# Mutating a minibinder against a Tilletia DUF892 family protein

Target, a DUF892 family protein from Tilletia: MPITFDQVQTGLRSLSDRNATITQITNQINVMNTIFQGPKLAQELTGYCQQMSTELLQPLSDEKGTVTDPAKASAVVESVKTFVTVAKKRNDIIVGKFGLLSMFAFHHPVGAALRAMEASGDCLLNQLIGYVPSQAEQLKNLAAEWNTSTEAAVKVYSPTPF

Starting binder: QTFRLAKLTRSDRQRFREILQSEDPDELHDFINDIYKKNVGLDDPDFSLDPDDPIFIQVLVQVHRQFPESLANQ

All structures and changes in binding were predicted by computation, and none was checked by measurement.

Design 1. H64S lowered predicted affinity relative to the starting binder, the first template. In binder helix 3, H64 had rested against target I35, F104 and F106, whereas serine only grazed the first two. Binder I19 gained target F36, but binder I57 lost target F104. Serine was probably too small for this hydrophobic patch.

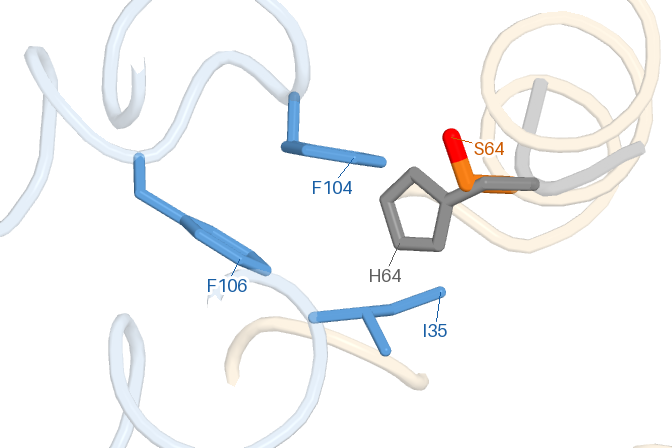
H64S with target I35, F104 and F106, showing the old side chain in gray, the new one in orange and target residues in blue. Only one of the repeated predictions is pictured each time, with dashes for its possible hydrogen bonds; the description keeps to bonds found in a majority of the models.

Design 2. L20W/D24F was predicted to be strongly deleterious. L20 in helix 1 had contacted target I35 and F36, while D24 in the following loop had only brushed F36. The mutant could not be placed reliably on the target, so neither its contacts nor the mutation responsible could be identified.

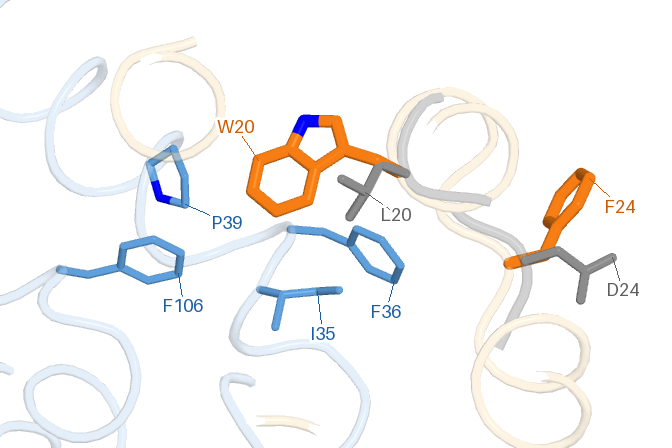
L20W/D24F with target I35, F36, P39 and F106.

Design 3. N73L was predicted to be neutral and was not kept. In helix 4, N73 had lain against target F106, and the leucine made only glancing contact with target P39 and Q43. The original contact therefore seemed to contribute little.

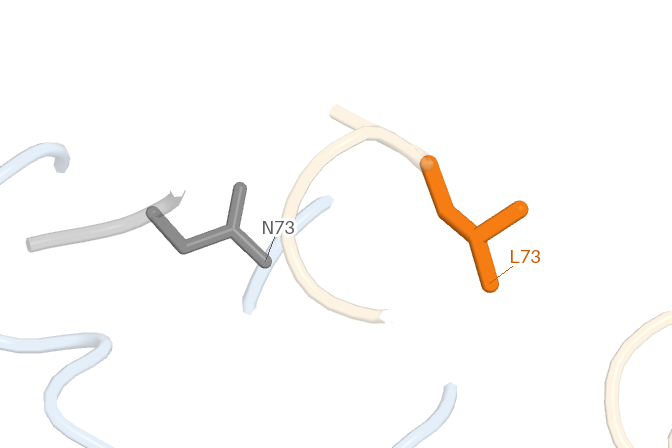
N73L, with the old binder laid onto the new pose and no target residue near enough to draw.

Design 4. P25E outperformed the template in silico and replaced it. Proline in helix 2 had hardly reached target M32, but glutamate settled against it, and binder I19 gained contact with target F36. No salt bridge appeared for E25, so the benefit may have come from its methylene groups meeting the methionine, or from a less constrained backbone.

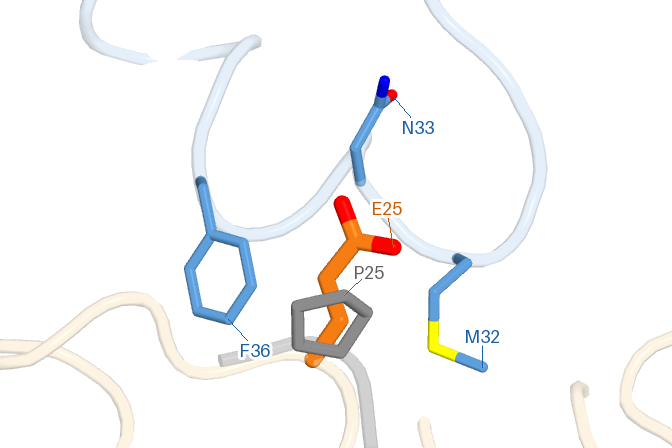
P25E with target M32, N33 and F36.

Design 5. L60F/S70A was predicted to weaken binding greatly. In helix 3, L60 had contacted target F104, and phenylalanine also reached V31 and I35. In helix 4, A70 skimmed target F106, where serine had made no lasting contact. However, binder I19, E25 and I57 lost target F36, M32 and F104, respectively, suggesting a poorer overall fit.

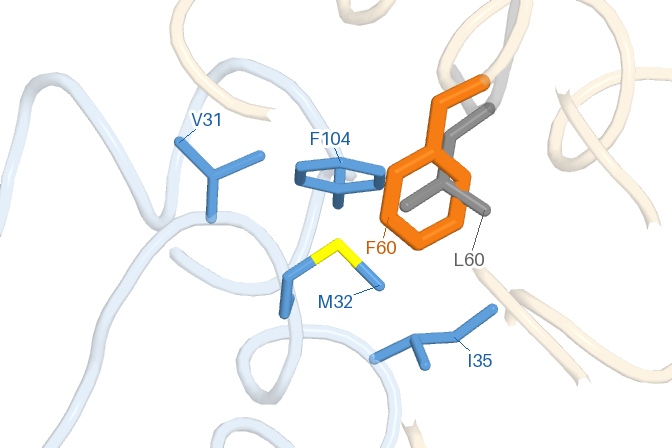
L60F with target V31, M32, I35 and F104.

Design 6. With L60F alone, predicted affinity was again much lower, so the drop did not require S70A. The ring once more added target V31 and I35 to the F104 contact, while binder I19 lost target F36 and binder I57 lost target M103 and F104. The extra bulk probably held other binder residues away from the surface.

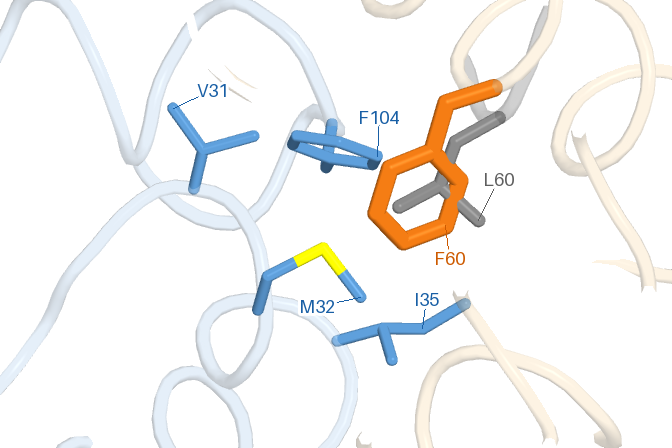
The single mutation L60F with target V31, M32, I35 and F104.

Design 7. I19M was expected to reduce affinity. Isoleucine in helix 1 had leaned on target F36, which methionine scarcely touched. A branched, less flexible side chain may have offered the aromatic ring a steadier surface.

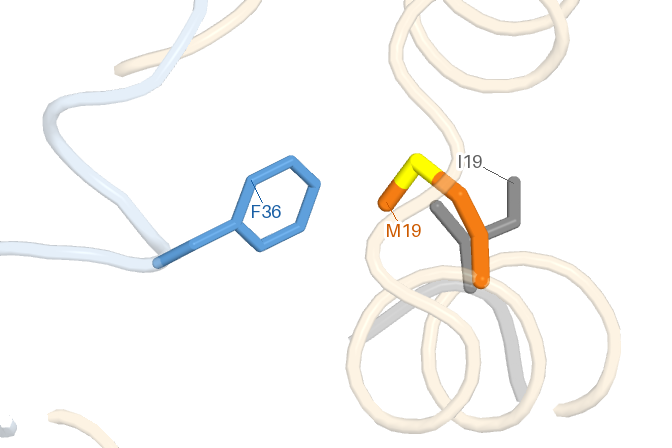
I19M with target F36.

Design 8. D24P/L60I underperformed by a wide margin in silico. Loop position 24 lost its faint contact with target F36, I60 retained leucine's contact with target F104, and binder Q74 gained target A105. These contacts did not explain so large a drop. Proline might have strained the loop, or the β-branched isoleucine might have suited helix 3 poorly, but neither was tried alone.

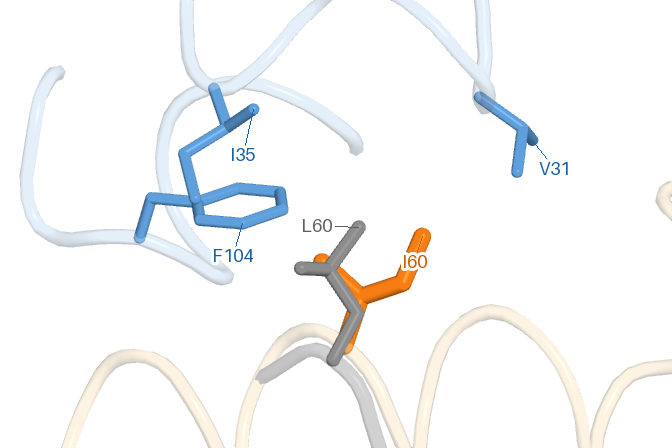
L60I with target V31, I35 and F104.

Design 9. L20Y left predicted affinity about the same, and the template stayed. Tyrosine preserved leucine's contacts with target I35 and F36 and added a hydrogen bond to the I35 backbone. Binder L28 and L60 also gained target I35, while binder I19 lost target F36 and binder I57 lost target F104. The gains and losses may have cancelled.

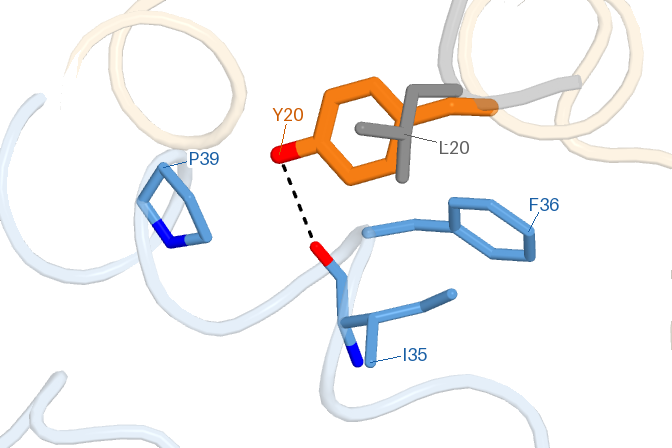
L20Y with target I35, F36 and P39.

Design 10. For E23D/E25R, predicted affinity was far lower. Loop residue E23 had lain against target F36 and formed a salt bridge with target K40, and E25 had contacted target M32. No dependable model of the mutant complex emerged. A shorter acid might have struggled to reach the lysine, and the added positive charge might have been unfavorable, but their effects could not be separated.

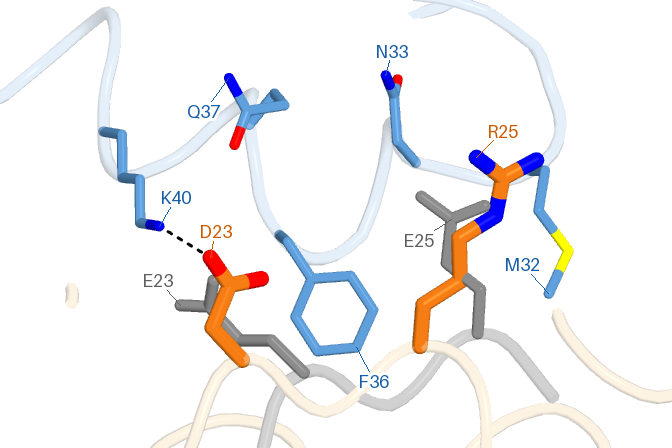
E23D/E25R with target M32, N33, F36, Q37 and K40.

Design 11. E23Q/H29L was predicted to be deleterious. Glutamine maintained the contact with target F36 but, being uncharged, lost the salt bridge to target K40. In helix 2, H29 had rested on target M32, which leucine only grazed, and binder V61 lost target M103. The missing charge pair was a plausible cause, although H29L could also have contributed.

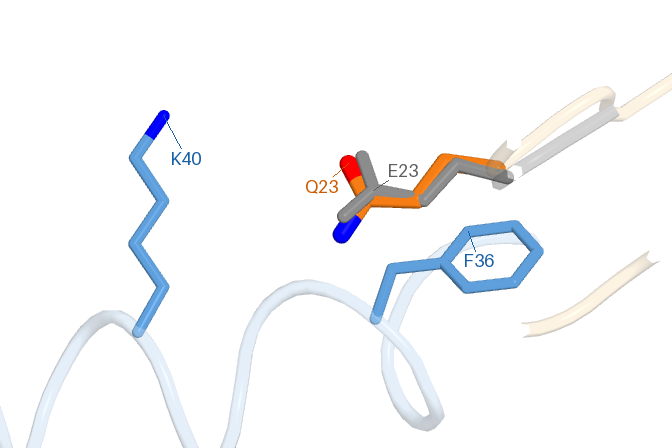
E23Q with target F36 and K40.

Design 12. L20Y/H64F was predicted to strengthen binding, and both mutations joined P25E in the template. Y20 again added a hydrogen bond to the target I35 backbone, and F64 contacted target I35, F104 and F106, as histidine had. Binder L28 gained target I35, while binder I19 and I57 lost target F36 and F104, respectively. Since L20Y alone had been neutral, the gain pointed to H64F, by itself or together with the tyrosine. A nonpolar ring probably matched these three hydrophobic partners better than the polar imidazole.

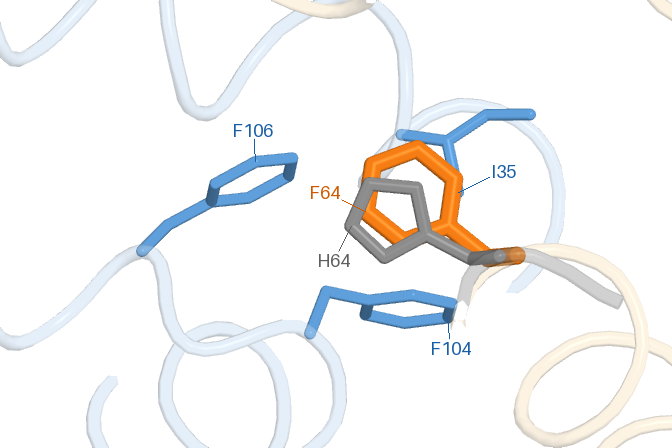
H64F with target I35, F104 and F106.

Design 13. D53H performed on a par with the new template in silico and was set aside. Neither side chain at this loop position made lasting contact with the target, which probably explained why the negative charge was dispensable.

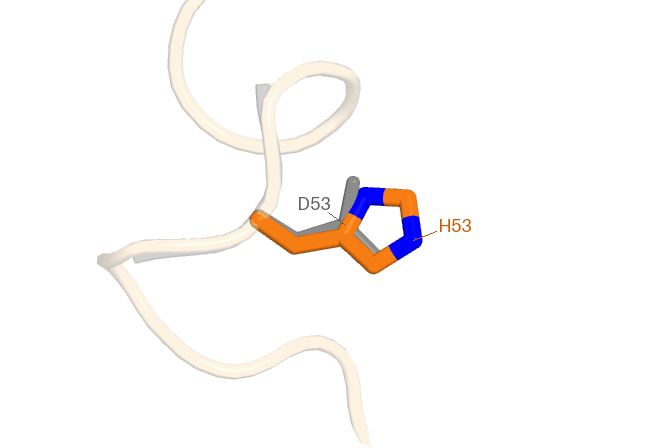
D53H, with no target residue close enough to draw.

Design 14. R10E was predicted to be neutral and was not adopted. Neither arginine nor glutamate at this helix 1 position engaged the target, so even a charge reversal appeared to be tolerated.

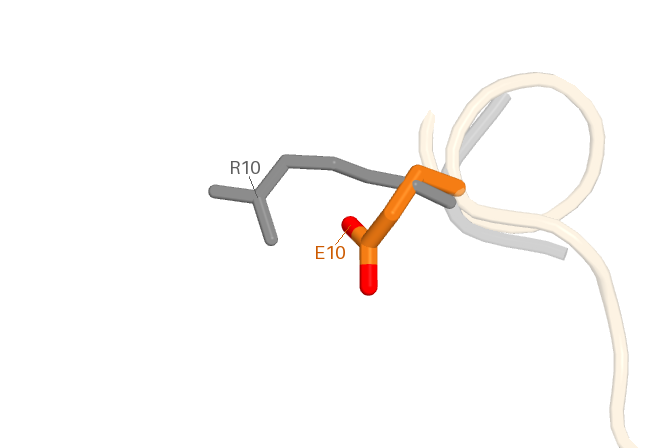
R10E, with no target residue within drawing distance.

Design 15. Y20F/E23S was expected to reduce affinity sharply. F20 still lay against target I35 and F36, and S23 against F36, but the hydrogen bond to the I35 backbone and the salt bridge to target K40 were both gone. Binder F56 also lost target V31. Packing alone seemed unable to replace the polar interactions, though each mutation's share was unknown.

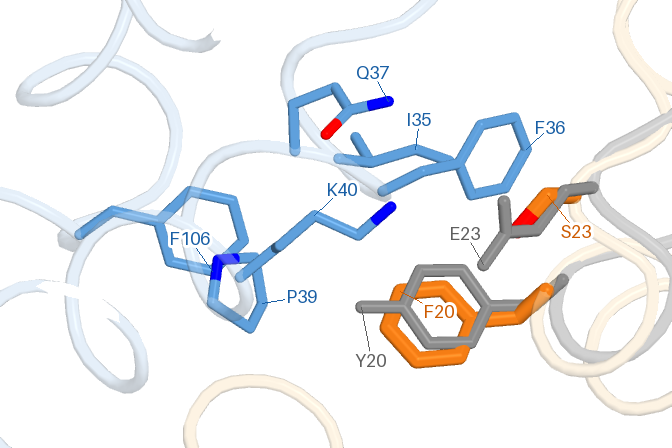
Y20F/E23S with target I35, F36, Q37, P39, K40 and F106.

Design 16. S22A/D53H made no appreciable difference to predicted affinity, so the template was retained. Position 22 in helix 1 and loop position 53 had no persistent target contact before or after mutation, consistent with their having little role at the interface.

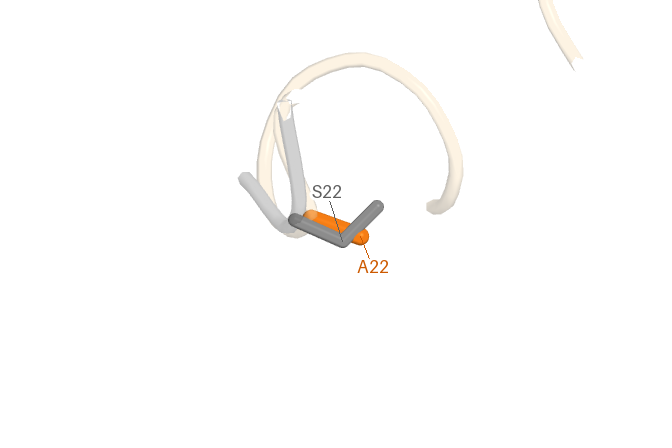
S22A, with no target residue near enough to show.

Design 17. F16L was predicted to weaken binding substantially. The phenylalanine in helix 1 had contacted target I35, whereas leucine held no stable contact. Binder E25, F56 and I57 also lost target M32, V31 and M103, respectively. Losses on two other helices suggested that the ring helped support the whole binding face.

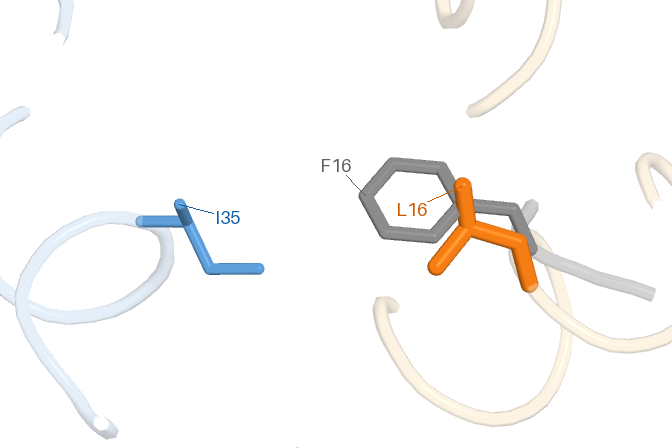
F16L with target I35.

Design 18. I57V roughly matched the template in silico and was not carried forward. Isoleucine in helix 3 had touched target V31 and M103, and the shorter valine kept only V31. Reaching M103 from this position apparently mattered little.

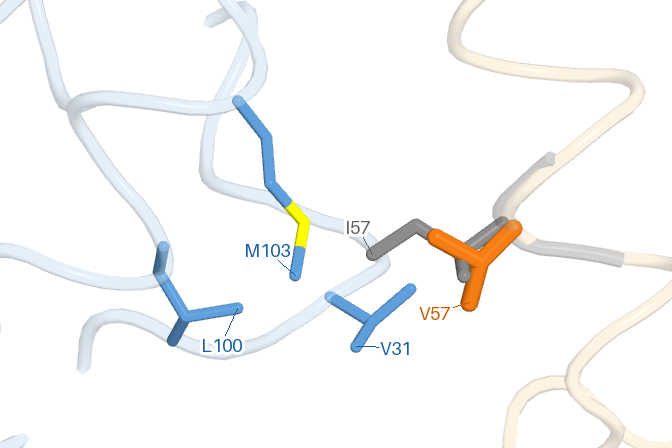
I57V with target V31, L100 and M103.

The best overall was design 12, which carried L20Y/P25E/H64F relative to the start. Its predicted affinity was far higher than the starting binder's, and its interface was modelled with confidence.

Final binder: QTFRLAKLTRSDRQRFREIYQSEDEDELHDFINDIYKKNVGLDDPDFSLDPDDPIFIQVLVQVFRQFPESLANQ

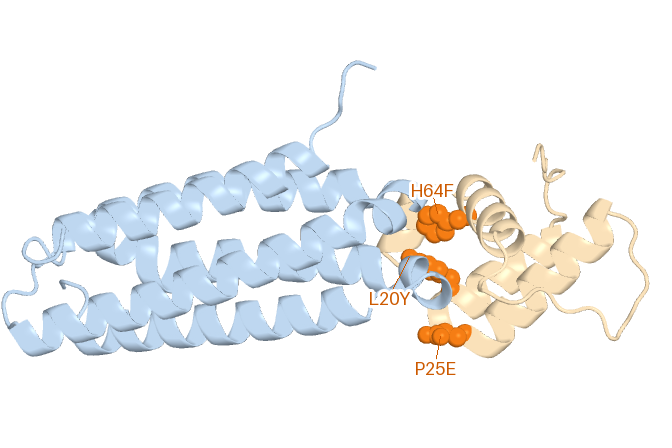
The final complex, with the target in pale blue, the binder in pale orange and the L20Y/P25E/H64F side chains as orange spheres.

The predictions favored a binder that covered the target's hydrophobic helical surface at V31, M32, I35, F36, M103, F104 and F106. On the binder, this meant aromatic rings at position 16, against target I35, and at position 64, against target I35, F104 and F106, with leucine at position 60. Binder L28, P51, F56 and V61 supplied further nonpolar contacts but were never varied, and position 57 accepted isoleucine or valine.

Among polar binder residues, the predictions favored glutamate at 25 against target M32 and glutamate at 23 paired with target K40, although E23 was only ever changed alongside another residue. Tyrosine at 20 added a hydrogen bond to the target backbone but was neutral on its own.

They disfavored smaller side chains at 16 and 64, phenylalanine at 60 and methionine at 19, as well as L20W/D24F, D24P/L60I and every pair that replaced E23. The mutations tried at binder positions 10, 22, 53 and 73 offered no predicted gain.